The target is a Lar family restriction alleviation protein: MKPMIFDLNLPQWASLLECPFCGGNAELFSDGDGVYAGCATRQCVIKPITDTYETKREAIRAWNRRPA

The starting design is a 93-residue minibinder: QSLAERVISALLRFLEQLPGMLFAANLREIARIAGEEPDEEDAEPPLPPSRRARRAFARRRFRRLKRRIRRSPRLARRLARHIEKNTPGPLSQ

Computed backbone of the complex, before any changes:
Amino acid sequence: MKPMIFDLNLPQWASLLECPFCGGNAELFSDGDGVYAGCATRQCVIKPITDTYETKREAIRAWNRRPA
Amino acid sequence: QSLAERVISALLRFLEQLPGMLFAANLREIARIAGEEPDEEDAEPPLPPSRRARRAFARRRFRRLKRRIRRSPRLARRLARHIEKNTPGPLSQ
């Protein structure tokens, strides 16, 4: 079974919020279990990541969940 | 309360506000901020392939970060400035 590591583009109607710690860009990443979102900024001290989900939509939602 | 404990508390409060996230802790960048040379253990290895192993990895690195903050007042001071400068809200009060 092939991993799906090259189809990490965001859907046109979706976006990833800025990193809640450093304000930098976020990206989707893949691993052997699925997709997660994380801070893509090299100098971010915290470098938060989500859990891994089966779908990009789930990872995007998890990353974009912010307190009021 | 020591500066180290205030910094750690601010990081924990930040983590608690984002329940779907883990802190992977960029140990190499942390060493750079502290003015230290990064070593092999501070390198950013490939993330483990499983969700469970990734969570365990992230917790181990965050535990290592906490230990370093407590052992180095210089690191604690630099992290406090970095956190206040780069994070919205009152993470270090």

The site consists mostly of target loops. Target P20, F21, V45 and I46 offer a hydrophobic surface, the stretch from V45 to I49 pairs its backbone with a binder loop, and target D31, D33 and D51 form an acidic flank. All structures and binding effects here are computed rather than measured, and they may be mistaken. Each trial alters the parent sequence, meaning the best design so far, and is compared with it.

## Trial 1

Q: What does S50R do in the binder loop before helix 3?

A: Computed binding goes up, and R50 joins the parent sequence. Serine only grazes target D33, whereas arginine lies against it and forms a salt bridge. Binder P48 also settles on target Y36. Either contact may help in this setting without being essential.

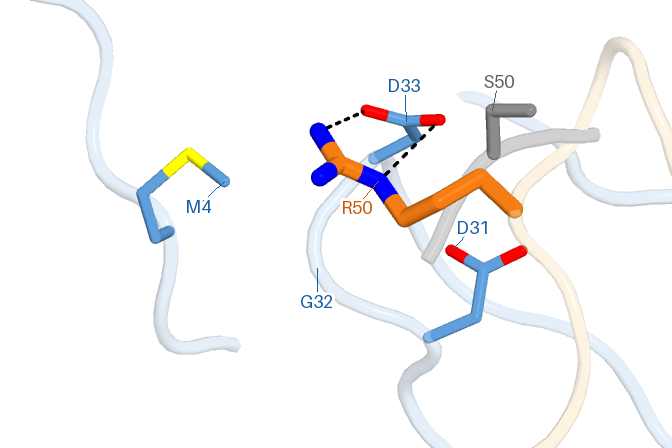
S50R, with the old side chain in gray, the new one in orange, and target D31, G32 and D33 in blue. Only one of the repeated predictions is pictured each time, with dashes for its possible hydrogen bonds; only those that persist from model to model count as bonds in the text.

## Trial 2

Q: How does L18N, just after helix 1, fare?

A: The modelled interface improves, so N18 is kept. Leucine rests on target P20, while asparagine meets target R66. Binder G20 gains a backbone hydrogen bond with target D51, and binder M21 shifts from target P20 toward I49 and T50, though binder H82 loses its packing against target F21. The polar residue may let the loop seat better.

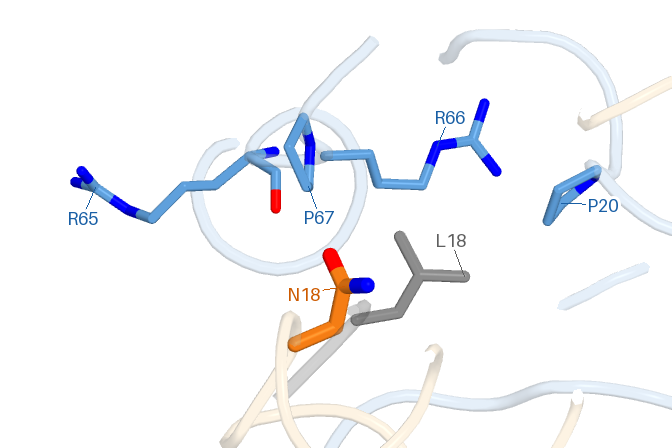
L18N beside target P20, R65, R66 and P67.

## Trial 3

Q: What follows from I30A in helix 2 with H82Q in helix 4?

A: The pair is predicted to strengthen binding, and both are carried forward. Alanine largely gives up isoleucine's contact with target V45, and glutamine loses histidine's hydrogen bond to the target F21 backbone. Binder E29 and N86 gain packing against target V45 and F21, respectively, which may compensate. Neither replacement can be credited alone.

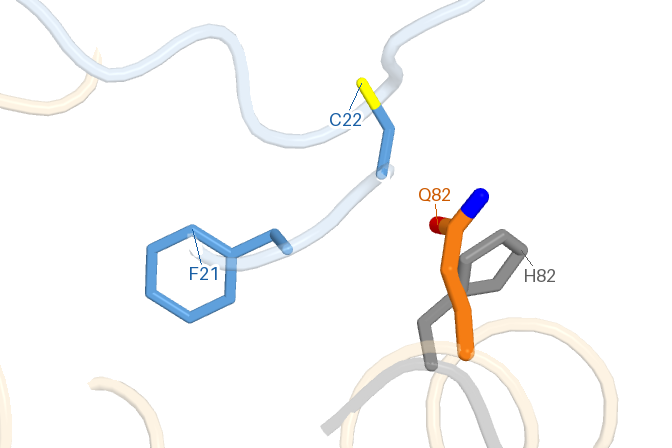
H82Q beside target F21 and C22.

## Trial 4

Q: Does R51A in helix 3 make a difference?

A: Computed binding stays about level, and the parent sequence stands. Alanine loses arginine's packing against target D33 and T52 but keeps the backbone hydrogen bond to D33, suggesting that the long side chain is dispensable.

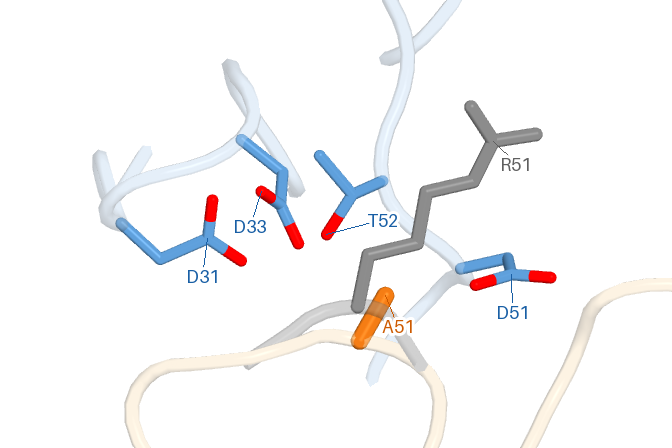
R51A with target D31, D33, D51 and T52.

## Trial 5

Q: What happens with G20H and F23E, in the loop after helix 1?

A: The modelled interface deteriorates sharply, and both are dropped. Histidine retains glycine's backbone bond with target D51. Phenylalanine spans target F21, I46 and P48, but glutamate reaches only I46, and binder M21 leaves target I49. A charge in this hydrophobic patch is a likely cost, although losing glycine's flexibility could also matter.

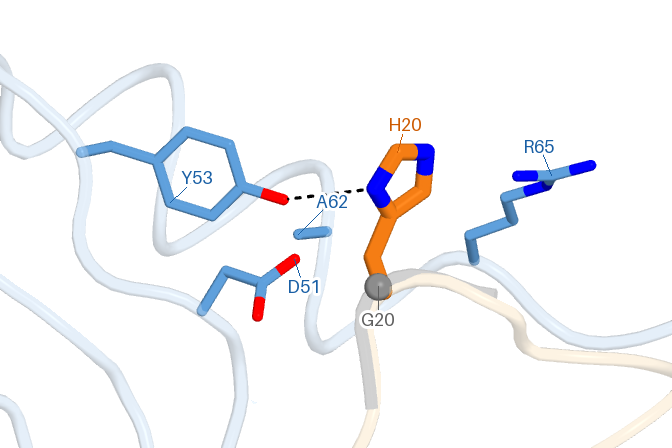
G20H with target D51, Y53, A62 and R65.

## Trial 6

Q: What is the effect of I83L in helix 4?

A: Predicted binding hardly moves, so I83 stays. Both side chains rest against target F21, which seems to accept either branching pattern in a hydrocarbon of this size.

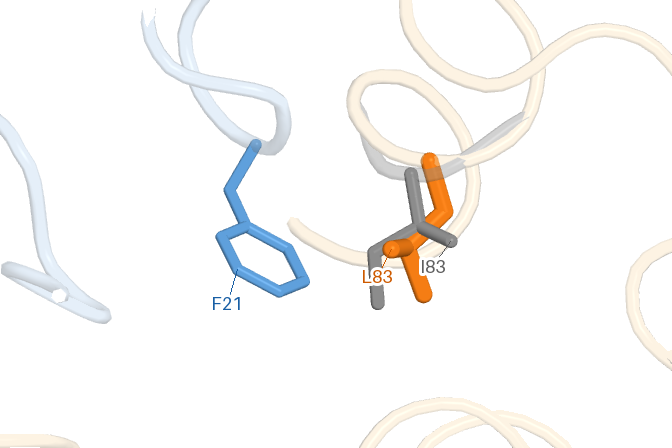
I83L beside target F21.

## Trial 7

Q: What about Q82K, in the same helix?

A: The variant is about as likely to bind, by the model, and Q82 remains. Both residues only brush target F21 and C22, and the added charge finds no partner there.

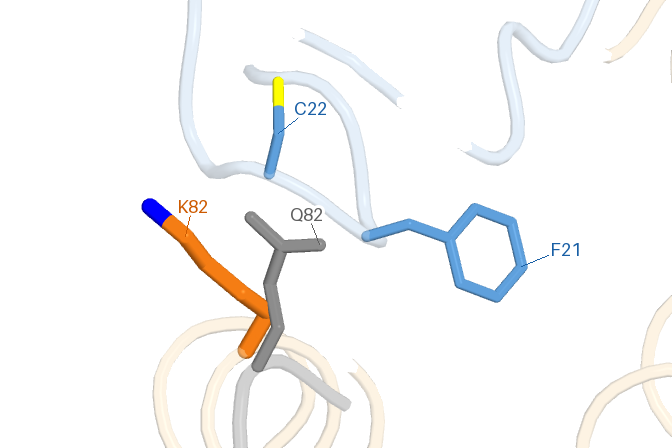
Q82K with target F21 and C22.

## Trial 8

Q: How does the design respond to L11V in helix 1?

A: Computed binding goes down, so L11 is retained. Leucine touches target F21 and I46, while the shorter valine reaches only F21. Binder M21 also loses contact with target I49. Reach appears to matter here as well as hydrophobicity.

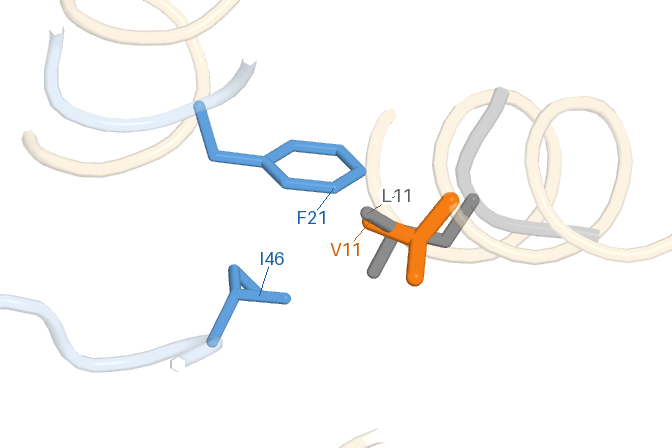
L11V with target F21 and I46.

## Trial 9

Q: What does the loop replacement R50K bring?

A: The modelled interface is about as good, and the parent sequence is unchanged. Lysine keeps the positive charge but only skims target D31 and D33, while binder N18 gains contact with target P67. Arginine's salt bridge to target D33 appears optional.

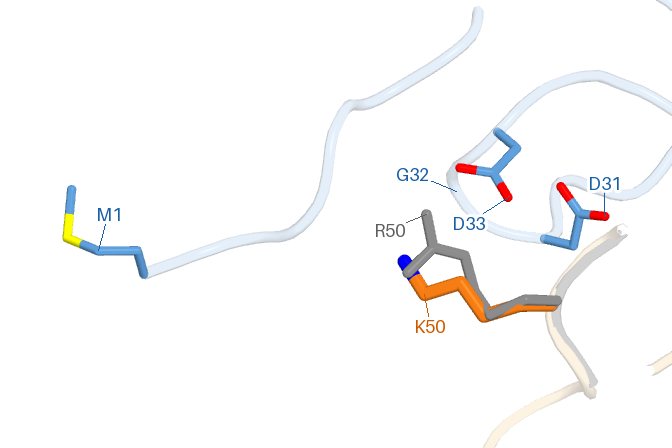
R50K near target D31, G32 and D33.

## Trial 10

Q: What comes of N86W and T87V, where helix 4 gives way to a loop?

A: Computed binding holds steady, and neither is adopted. Tryptophan spreads across target P20, F21, C22 and G23 but forfeits asparagine's hydrogen bond to the target F21 backbone, possibly an even trade. Valine, like threonine, scarcely reaches target P20.

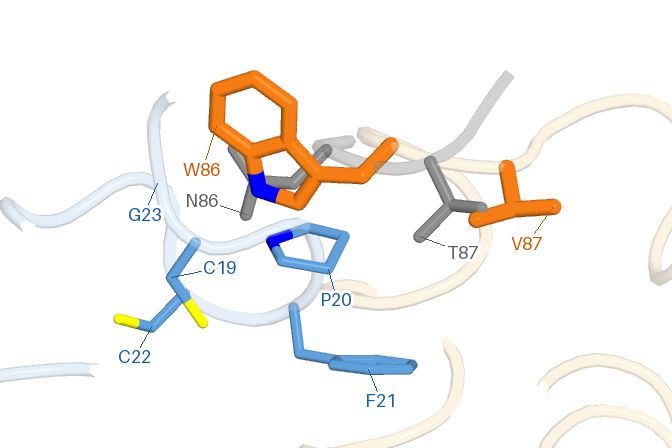
N86W and T87V with target P20, F21, C22 and G23.

## Trial 11

Q: Does F14Y in helix 1 alter the prediction?

A: It is predicted to leave binding much the same, so F14 stays. Either aromatic ring lies against target P20 and F21, and tyrosine's hydroxyl adds no hydrogen bond to the target.

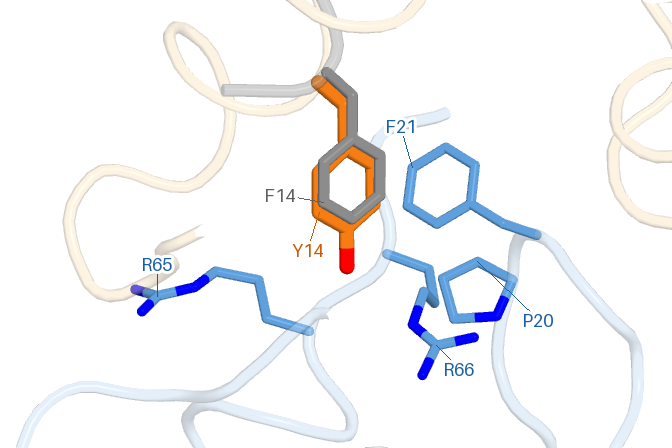
F14Y with target P20, F21, R65 and R66.

## Trial 12

Q: How does P19E fare in the loop after helix 1?

A: There is little change in computed binding, and P19 is retained. Proline sits at the fringe of target D51 and R65. Glutamate grazes that arginine without forming a salt bridge, and binder R54 loses its hydrogen bond to target T52.

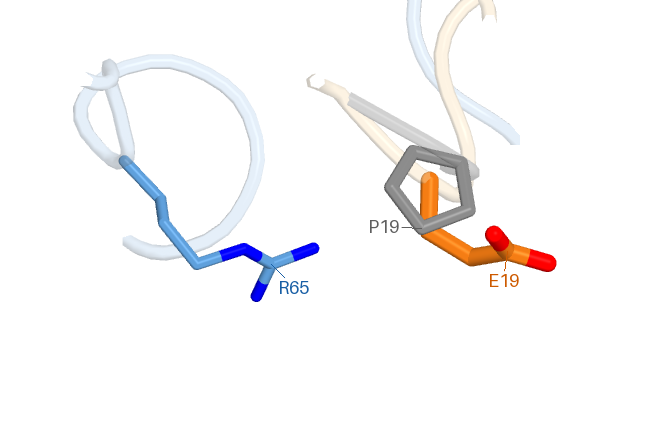
P19E beside target R65.

## Trial 13

Q: What do F14A in helix 1 and A24S in the following loop do together?

A: They are predicted to weaken binding and are set aside. Without its ring, binder position 14 keeps target F21 but loses P20. Serine trades packing against target K47 for an extra hydrogen bond to its backbone. Binder M21 comes off target I49 and T50, and binder I83 off target F21. Lost packing is a plausible cause, though the two replacements' effects cannot be separated.

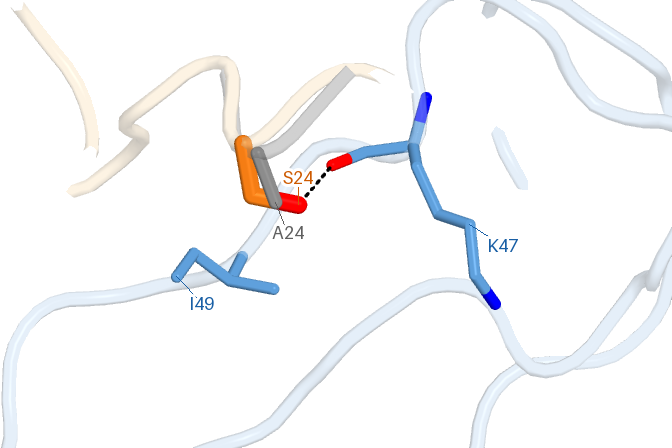
A24S with target K47 and I49.

## Trial 14

Q: What is the result of T87Y in the binder's tail?

A: By the model, binding is about equally likely, and T87 stays. Tyrosine leans on target P20, which threonine hardly reaches, and binder N18 meets target P67. Extra contact at this edge seems to add little.

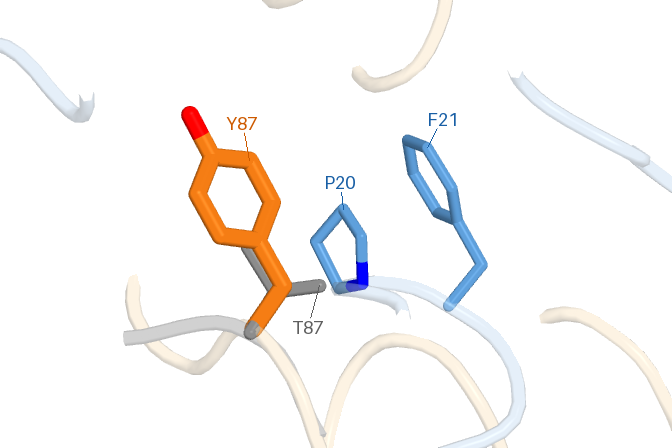
T87Y near target P20 and F21.

## Trial 15

Q: What happens with R50T, before helix 3?

A: Computed binding is essentially unchanged, so R50 remains. The short, neutral threonine gives up the salt bridge with target D33, while binder R51 forms one with target D51, perhaps offsetting the loss.

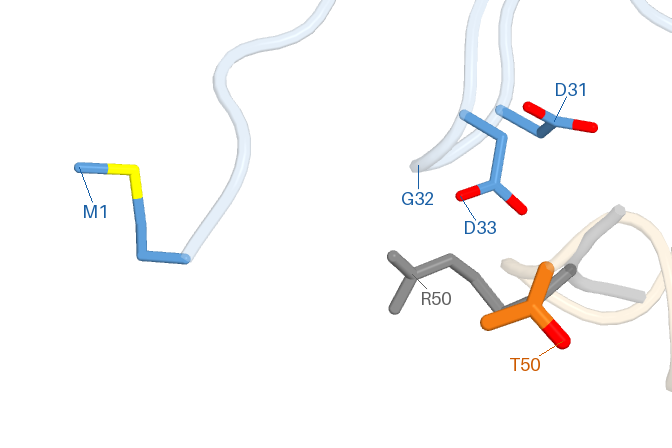
R50T near target D31, G32 and D33.

## Trial 16

Q: Does R55K in helix 3 matter?

A: The modelled interface fares about the same, and R55 is kept. Arginine forms a salt bridge with target D51, which lysine only brushes. That pairing may be worth little, as is common for charges exposed to water.

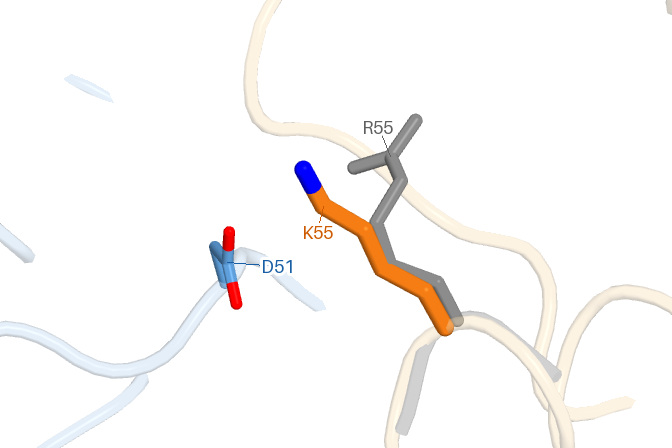
R55K beside target D51.

## Trial 17

Q: What follows from Q17R in helix 1, with L22Q and R50S in the loops?

A: This variant is more likely to bind, by the model, and becomes the parent sequence. Binder positions 17 and 22 keep their backbone hydrogen bonds to target R65 and I49, though Q22 lacks leucine's packing against the latter. Serine loses the salt bridge to target D33, but binder P49 gains a backbone bond with target G32, and binder R51 a salt bridge with target D51. These new contacts may explain the gain, which cannot be assigned to one replacement.

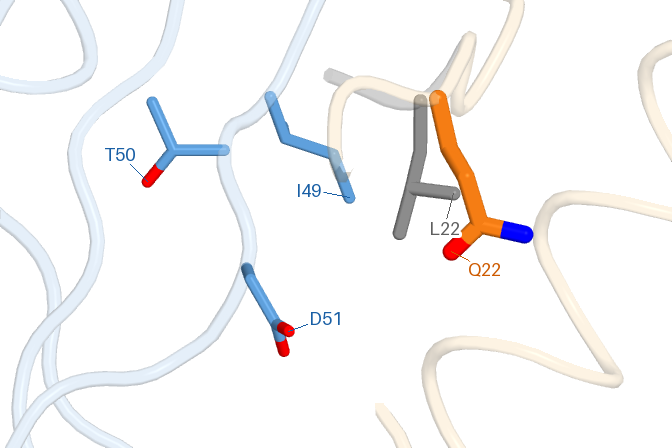
L22Q with target I49, T50 and D51.

## Trial 18

Q: How do S9R in helix 1, R51A in helix 3 and T87N in the tail fare together?

A: Computed binding stays about where it is, and none is kept. Binder position 9 has no lasting target contact either way, and position 87 still only grazes target P20. Alanine loses arginine's contacts with target D51 and T52 but again preserves the backbone bond to D33. Binder Q22 gains packing against target I49.

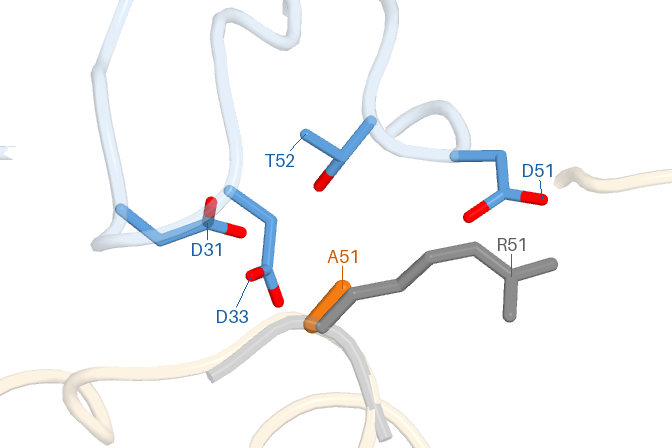
R51A with target D31, D33, D51 and T52.

## What this target wants

The best design comes from trial 17 and is predicted to bind far better than the start. It carries Q17R, L18N, L22Q, I30A and H82Q: QSLAERVISALLRFLERNPGMQFAANLREAARIAGEEPDEEDAEPPLPPSRRARRAFARRRFRRLKRRIRRSPRLARRLARQIEKNTPGPLSQ

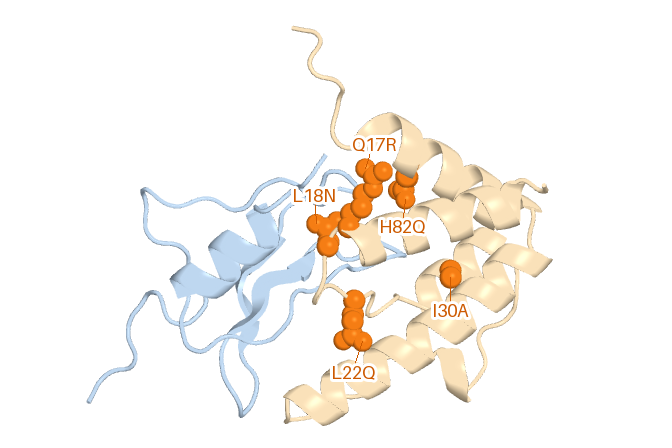
The final complex, with the target in pale blue, the binder in pale orange, and side chains that differ from the start as orange spheres.

The predictions favor hydrophobic side chains long enough to cover target P20, F21, I46 and P48: leucine at binder position 11 and, judging partly from paired replacements, aromatic rings at 14 and 23. They also favor a loop, binder G20 to N26, that bonds backbone to backbone along target V45 to D51. Within it, binder M21 rests on target I49, T50 and W63, and its contact with I49 disappears in every variant predicted to bind less well.

Polar residues suit binder positions 17, 18, 22 and 82, and alanine suffices at 30, though only L18N is tested alone among the retained replacements. On the acidic flank, binder R54 pairs with target D31, while the arginines tried at binder positions 50, 51 and 55 each appear replaceable. Added bulk at 86 or 87 brings no clear predicted benefit. The model argues against shortening binder L11 and, less certainly, against removing the ring at 14 or placing a charge at 23.